The target is a GntR family regulatory protein from Micromonosporaceae, possibly a single domain of it: MPAYTKKQRLIDTLTQRIESGEYPPGAKLPSGTELCAEFDVSRQVVRSAIDWLKARGLVEGAPGAGVFVRAQDPH

The starting binder is a nanobody, numbered sequentially along its chain: QVQLQESGGGLVQAGGSLRLSCAASGNTSNIRATGWYRQAPGKEREFVAGITRSGKTNYADSVKGRFTISRDNAKNTVYLQMNSLKPEDTAVYYCAVIVPRSGGEIGVYKYWGQGTQVTVSS

Here is the predicted structure of the unmutated complex.
């Protein structure tokens, strides 16, 4: 298997959880602290991963409330 | 296309229980997860509970410990058991499913049911 960076592994795992519905639309993602602990990564790595997910429309931030999962309406 | 029909809503006294049902029909083979959402008057629609194809569940903090989501695969039906109901739980409850996007694109589509009213009196 190819070696993954910790950042890429975080992105892949969060994407999979969103696409399976483990994190369903409208649900809040784990906090930055929780993600740092789960993936053994820095806050900067978590921020980079969240920014990547935002850029793809998979999540959105709500100031003071956290990061939430998005889905598209097919209509 | 997938069609969703909610049922089981009604009027109940505080402290009581209700069980909502969400029956899916049509092209159900691609459903990855089913969830319940609710919308109270003057508020935005919010996530309540969800269950994946593999059986993993997720709950909003406001309902954790009081509501239980479950699935009967033979009937293509997802249930929301609501216990210890409070007036604050009063809302229209919507079922939704997520399916993969076409063409291998990342992300999901979400399809909604019509909703069922739950009213909890004090």
């Amino acid at each position: 298997m190819p070696a993954y960076t910790k950042k890429q592994r975080l992105i892949d795992t969060l994407t999979q959880r969103i696409e399976s519905g483990e994190y369903p639309p409208g649900a809040k993602l784990p906090s930055g602290t929780e993600l740092c602990a789960e993936f053994d990564v820095s806050r900067q790595v978590v921020r980079s991963a969240i920014d990547w997910l935002k850029a793809r429309g998979l999540v959105e931030g709500a100031p003071g409330a956290g990061v939430f999962v998005r889905a598209q309406d097919p209509h | 296309q997938v069609q969703l029909q909610e049922s089981g809503g009604g009027l109940v006294q505080a402290g009581g229980s209700l069980r909502l049902s969400c029956a899916a029909s049509g092209n159900t083979s691609n459903i990855r997860a089913t969830g319940w959402y609710r919308q109270a008057p003057g508020k935005e629609r919010e996530f309540v509970a969800g269950i994946t194809r593999s059986g993993k569940t997720n709950y909003a903090d406001s309902v954790k410990g009081r509501f239980t989501i479950s699935r009967d695969n033979a009937k293509n039906t997802v249930y929301l058991q609501m216990n210890s109901l409070k007036p604050e739980d009063t809302a229209v409850y919507y079922c939704a499913v997520i399916v993969p996007r076409s063409g291998g694109e990342i992300g999901v589509y979400k399809y909604w049911g019509q909703g069922t009213q739950v009213t909890v009196s004090s």

The site centers on the target's loop from Gly21 to Lys28, with Glu19 and Ser20 ending the helix before it. The nanobody meets this stretch with its CDR loops and framework residues Tyr37 and Phe47. Its CDR3 also reaches target Trp52, Arg56 and Leu58, and the target's tail around Gln72.

All structures and binding effects here are computed, and however believable, none has been measured. Each candidate carries swaps in the nanobody and is compared with the template, the best design so far.

What does Ile98→Thr + Gly107→Leu do in CDR3?

Prediction: The pair is computed to be unfavorable. Ile98 rests on target Pro25, whereas Thr98 finds no steady partner. Leu107 leans on target Glu19 but loses glycine's backbone hydrogen bond to it, and the pose shifts.

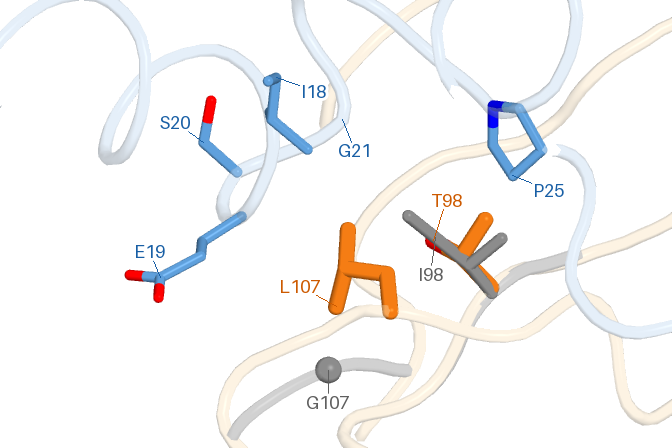
Gly107→Leu + Ile98→Thr near target Glu19 and Pro25, with the old binder laid onto the new pose, old side chains gray, new ones orange and target residues blue. In every panel, a dashed line is a polar contact in that particular model; the text goes by what most predictions agree on, which may be fewer bonds.

How does Ile98→Val + Val108→Tyr + Lys110→Thr fare?

Prediction: This is a poorer predicted binder. Val98 keeps target Pro25, and Tyr108 spreads over target Ile18, Pro25, Val69 and Gln72. However, the backbone hydrogen bonds from binder positions 108 and 110 to target Gln72 disappear, which may outweigh the added packing.

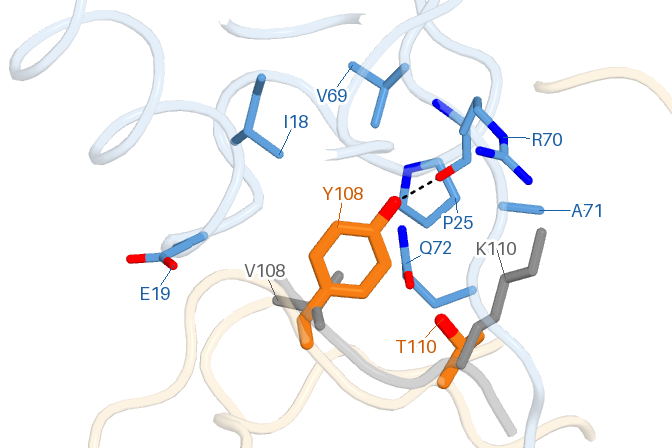
Val108→Tyr + Lys110→Thr among target Ile18, Pro25, Val69 and Gln72.

What follows from Asn58→Asp + Gly107→Asn?

Prediction: The predicted effect is strongly negative, and no reliable pose emerges. In the template, Asn58 in CDR2 hydrogen-bonds to the backbone of target Glu22. Aspartate cannot donate such a bond and brings negative charge near a glutamate, although the change at Gly107 could be equally responsible.

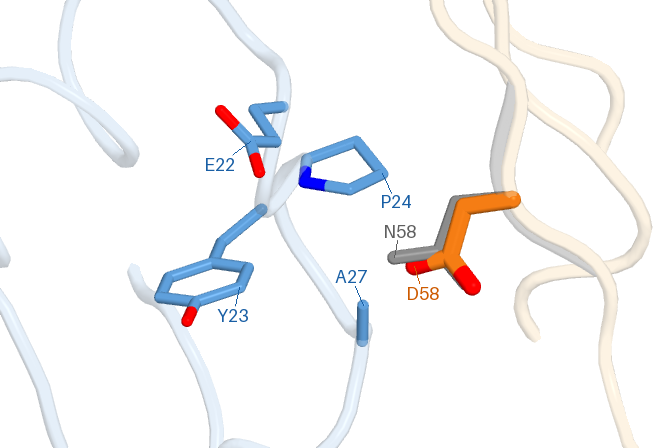
Asn58→Asp near target Glu22 and Pro24, with the variant laid onto the earlier pose.

What about Ile98→Thr + Lys110→Val?

Prediction: These swaps are expected to enhance affinity, and the candidate becomes the template. This time Thr98 stays on target Pro25. Val110 keeps lysine's contact with that proline and its backbone bond to target Gln72, and adds target Ala71. A compact nonpolar side chain plausibly suits those neighbors.

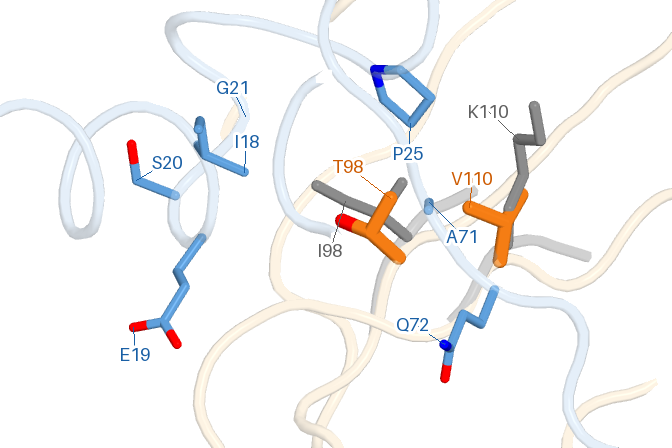
Lys110→Val + Ile98→Thr beside target Pro25, Ala71 and Gln72.

How does CDR3 respond to Ile106→Thr + Tyr109→Leu + Tyr111→Trp?

Prediction: The combination is computed to be unfavorable. Ile106 lies against target Trp52, Arg56 and Leu58, a patch that the smaller, more polar threonine hardly reaches. Leu109 gives up target Pro74, while Trp111 retains it. Lost nonpolar packing is a likely cost.

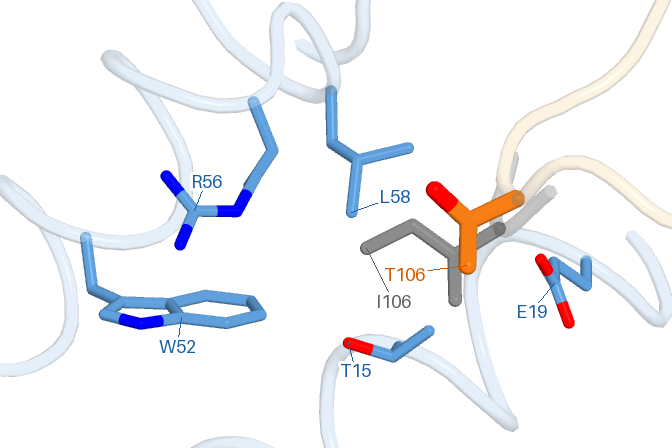
Ile106→Thr facing target Trp52, Arg56 and Leu58.

Where does Gly107→Tyr + Val110→Thr lead?

Prediction: It gives a much poorer predicted binder, with no dependable pose. Gly107 holds its backbone close to target Glu19, where a ring may not fit, and threonine puts a hydroxyl where Val110 meets target Pro25 and Ala71.

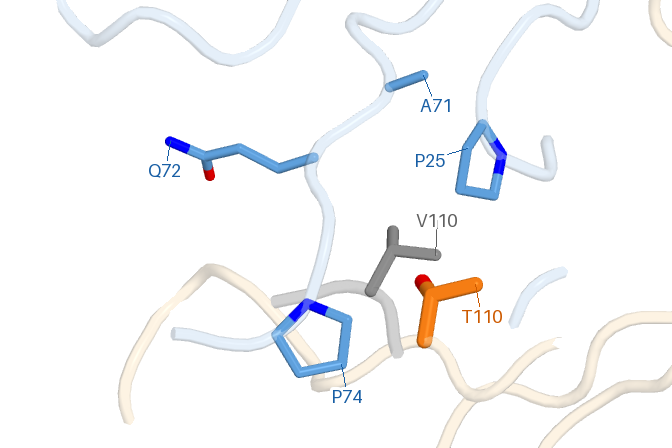
Val110→Thr near target Pro25, Ala71 and Gln72.

What happens with Ile106→Pro + Gly107→Leu?

Prediction: Affinity is expected to fall sharply. Pro106 leaves the target's Trp52 patch, and Leu107 touches target Leu58 instead of bonding to target Glu19. Binder Arg101 and Val108 also lose their hydrogen bonds to target Gln72, suggesting that restricting the backbone here disturbs the wider loop.

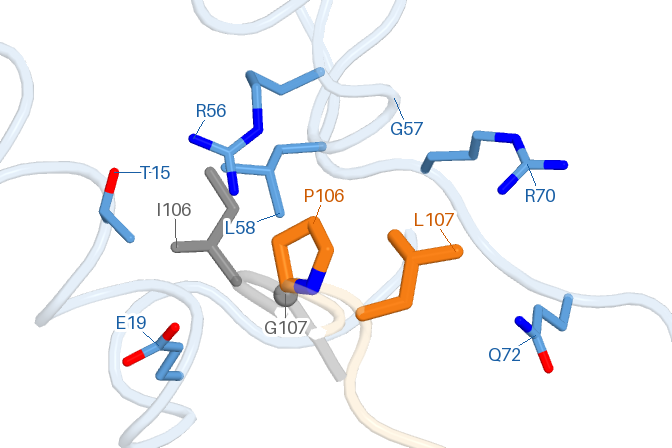
Ile106→Pro + Gly107→Leu near target Glu19, Arg56 and Leu58.

What is the effect of Arg32→His + Tyr109→His?

Prediction: The predicted effect is strongly negative. In CDR1, His32 preserves arginine's bond to the backbone of target Glu19 and adds contact with target Ser20. His109 lets go of target Gln72 and Pro74, and the neighboring backbone bonds to Gln72 vanish. The visible losses are in CDR3, but they do not establish which swap is costly.

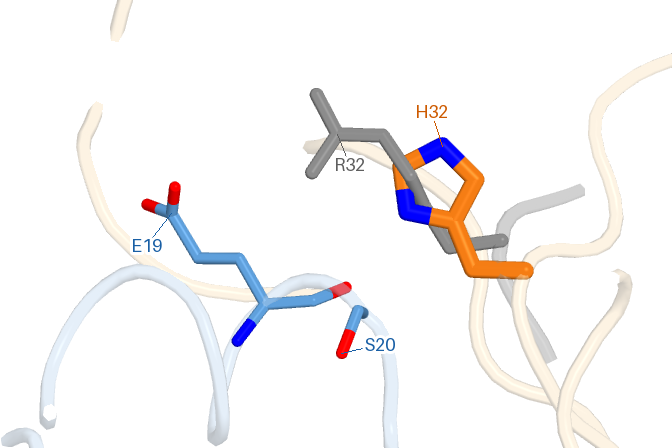
Arg32→His beside target Glu19 and Ser20.

How does Ala33→Gly + Tyr109→Ile compare?

Prediction: This candidate is expected to reduce affinity. Ala33 only grazes target Ser20 and Gly21, and glycine loses even that. Ile109 fails to replace tyrosine against target Gln72 and Pro74, so both swaps remove contact without supplying any of their own.

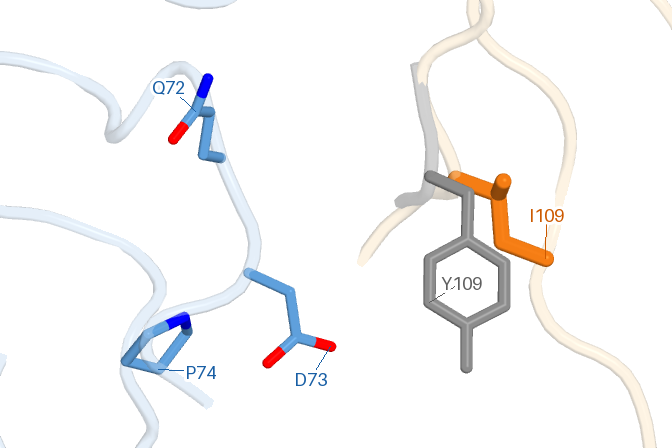
Tyr109→Ile near target Gln72 and Pro74.

What comes of Thr52→Asn + Thr98→Leu + Tyr109→His?

Prediction: The result is a better predicted binder and the new template. Asn52 in CDR2 keeps threonine's contact with target Gly21 and adds a hydrogen bond to the backbone of target Ser20. Leu98 covers target Pro24 as well as Pro25. His109 again has no steady partner, and Ile106 slips off target Trp52 and Arg56, so a closer fit to the central loop seems to outweigh losses at the edges.

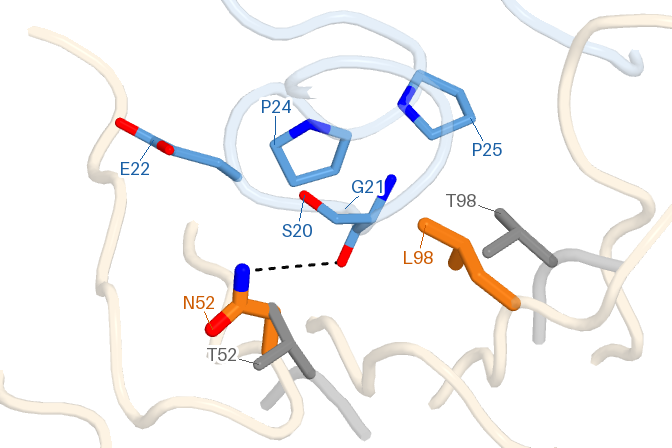
Thr52→Asn + Thr98→Leu along the target stretch from Ser20 to Pro25.

What does Leu98→Arg + Gly107→Arg + His109→Met bring?

Prediction: The set is computed to be highly unfavorable, and its pose is too uncertain to interpret. Arginine would put charge against the target prolines that Leu98 covers, and bulk at Gly107 beside target Glu19. Either could be disruptive.

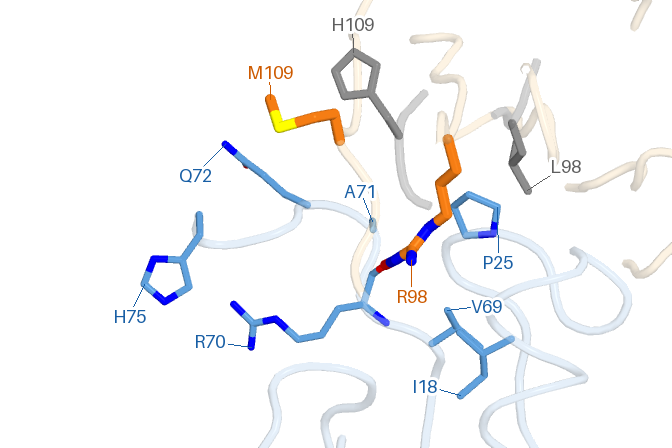
Leu98→Arg + His109→Met with target Pro25, Ala71 and Gln72.

And Gly107→Tyr + Val108→Thr?

Prediction: The predicted effect is negative. Tyr107 loses the backbone bond to target Glu19 and merely brushes target Gly57. Thr108 gives up valine's packing on target Glu19 and Pro25, leaving this part of CDR3 with little to hold.

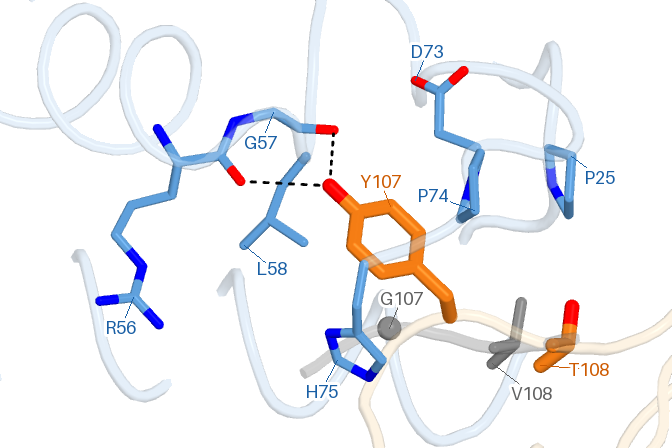
Gly107→Tyr + Val108→Thr near target Pro25, Gly57 and Leu58.

What changes with Lys56→Asn + Ile106→Leu?

Prediction: The pair is computed to be favorable and is carried into the template. Asn56 in CDR2 lies against target Glu22 as lysine does, and Leu106 meets target Leu58 as isoleucine does. The unchanged contacts do not explain the gain.

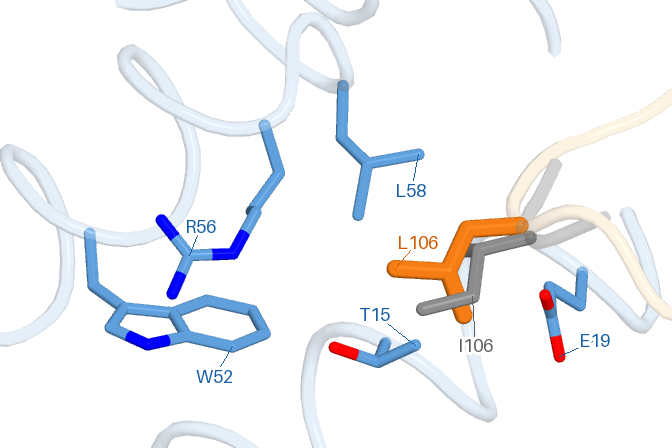
Ile106→Leu near target Trp52, Arg56 and Leu58.

How does the interface respond to Leu98→Glu + Leu106→Lys?

Prediction: These swaps are expected to reduce affinity greatly. Glu98 still touches target Pro24 and Pro25, but sets a charge against nonpolar rings. Lys106 leaves target Leu58 for Glu19 and sits near the positive target Arg56, which probably repels it. The pose shifts, and binder Asn52 loses its bond to target Ser20.

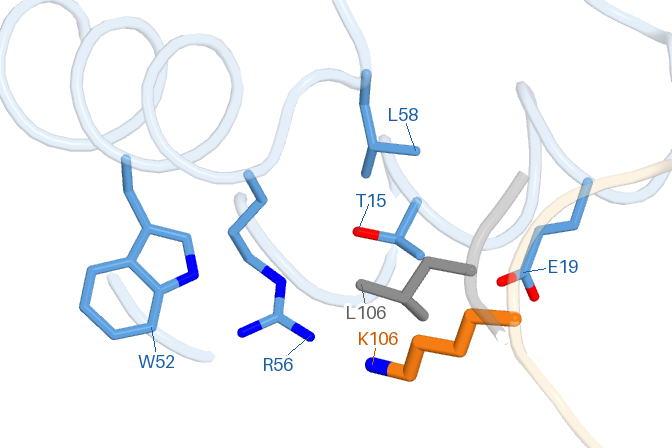
Leu106→Lys near target Glu19, Arg56 and Leu58.

What results from Asn52→Leu + Arg101→Glu + Glu105→Leu?

Prediction: This is a far poorer predicted binder, without a trustworthy pose. Binder Arg101 and Glu105 have little or no target contact in the template. The clearest suspect is therefore Leu52, whose side chain cannot hydrogen-bond to target Ser20, though the charge changes may also matter.

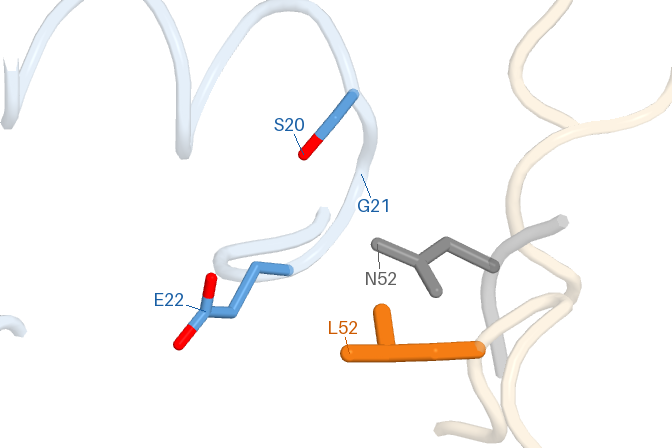
Asn52→Leu beside target Ser20, Gly21 and Glu22.

How about Arg32→Asn + Asn52→Thr?

Prediction: The predicted effect is strongly negative. Asn32 maintains the bond to the backbone of target Glu19, but Thr52 loses the one to target Ser20 and only skims the loop. Binder Ala33 and Phe47 also lose contacts along that loop, and Leu106's new reach to target Trp52 and Arg56 evidently does not compensate.

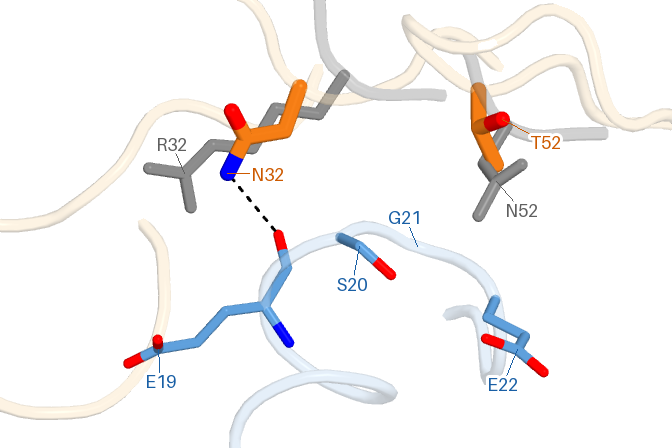
Asn52→Thr + Arg32→Asn along the target stretch from Glu19 to Glu22.

What does Asn52→Thr + His109→Tyr do?

Prediction: Restoring these starting residues is computed to be very unfavorable. Tyr109 regains target Pro74, and binder Arg101 bonds to target Gln72 again. Thr52 touches target Gly21 but lacks the bond to target Ser20, which suggests that this bond is worth more than contact with the tail.

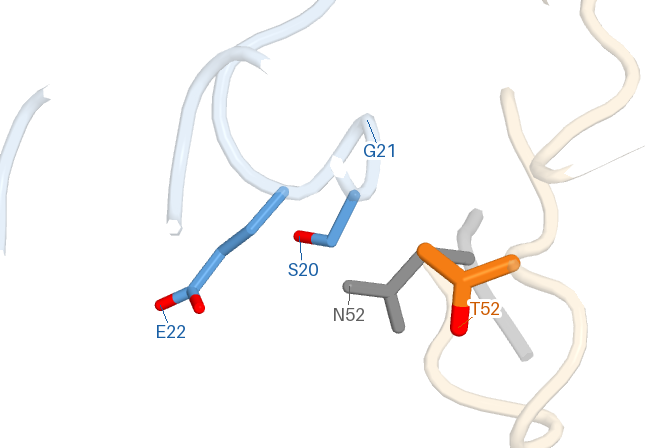
Asn52→Thr next to target Ser20, Gly21 and Glu22.

Where does Asn58→Tyr + Val108→Lys leave the design?

Prediction: Affinity is expected to drop substantially. Tyr58 keeps a bond to the backbone of target Glu22 and spreads across target Tyr23, Pro24 and Ala27, while Lys108 loses valine's packing on target Glu19 and Pro25. The pose shifts, taking binder Phe47 off target Pro24 and Asn52 off target Ser20. The new contacts apparently displace more useful ones.

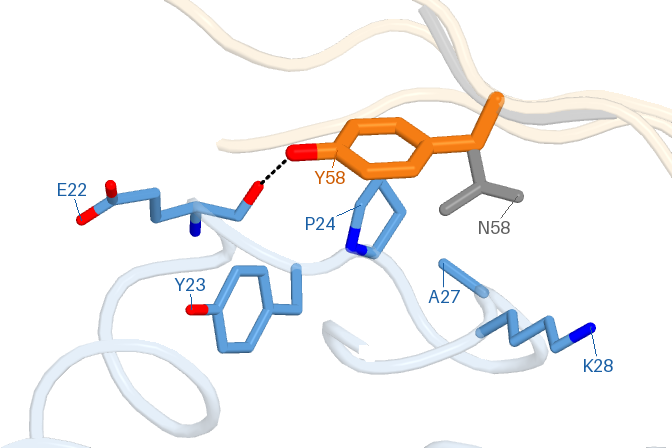
Asn58→Tyr near target Glu22, Tyr23, Pro24 and Ala27, with the old binder laid onto the new pose.

What is the outcome of Ala33→Gly + Arg101→Ser?

Prediction: The candidate is a much poorer predicted binder, and no convincing pose is found. Glycine removes the methyl group that rests on target Gly21, while Arg101 has no steady contact to lose. So small a change in contacts hardly explains the result, and altered loop shape may be involved.

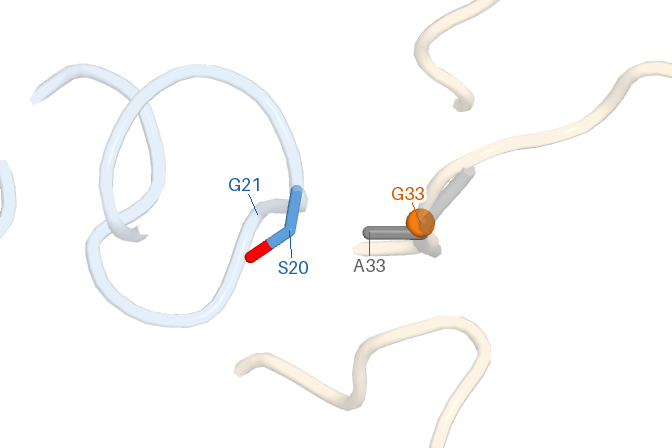
Ala33→Gly near target Ser20 and Gly21, with the variant laid onto the earlier pose.

The best design overall is the template left by Lys56→Asn + Ile106→Leu. It is a far better predicted binder than the start, with a confidently modelled interface, and carries Thr52→Asn + Lys56→Asn + Ile98→Leu + Ile106→Leu + Tyr109→His + Lys110→Val.

Its sequence is: QVQLQESGGGLVQAGGSLRLSCAASGNTSNIRATGWYRQAPGKEREFVAGINRSGNTNYADSVKGRFTISRDNAKNTVYLQMNSLKPEDTAVYYCAVLVPRSGGELGVHVYWGQGTQVTVSS

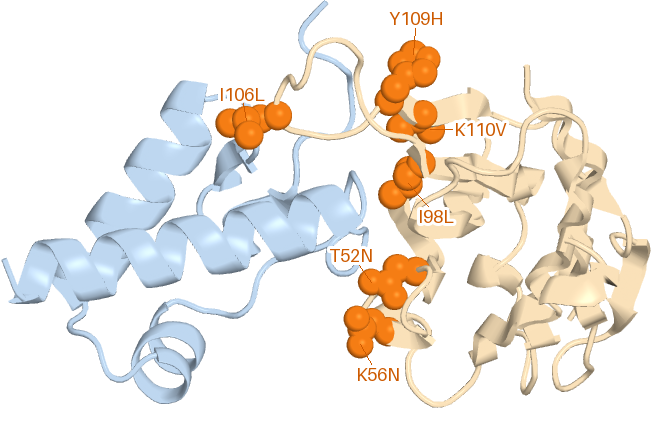
The final complex, with the target pale blue, the binder pale orange and side chains that differ from the start as orange spheres.

The predictions favor a binder that follows the exposed backbone of the target from Glu19 to Pro25. Binder Arg32 and Gly107 hydrogen-bond at target Glu19, Asn52 at Ser20, Asn58 at Glu22 and Tyr37 at Pro25. They also favor nonpolar cover, with binder Phe47, Leu98 and Val108 around the target's Pro24 and Pro25, Ala33 against target Gly21, and Leu106 against target Leu58. Steady contact with the target's tail appears dispensable.

Because swaps always come in groups, individual preferences remain inferences. The predictions argue against replacing binder Gly107, giving up the amide at 52 or 58, trimming Ala33, changing Arg32, or placing charge at 98, 106 or 108. Larger side chains that add contacts are disfavored when they cost the existing hydrogen bonds to the target's backbone.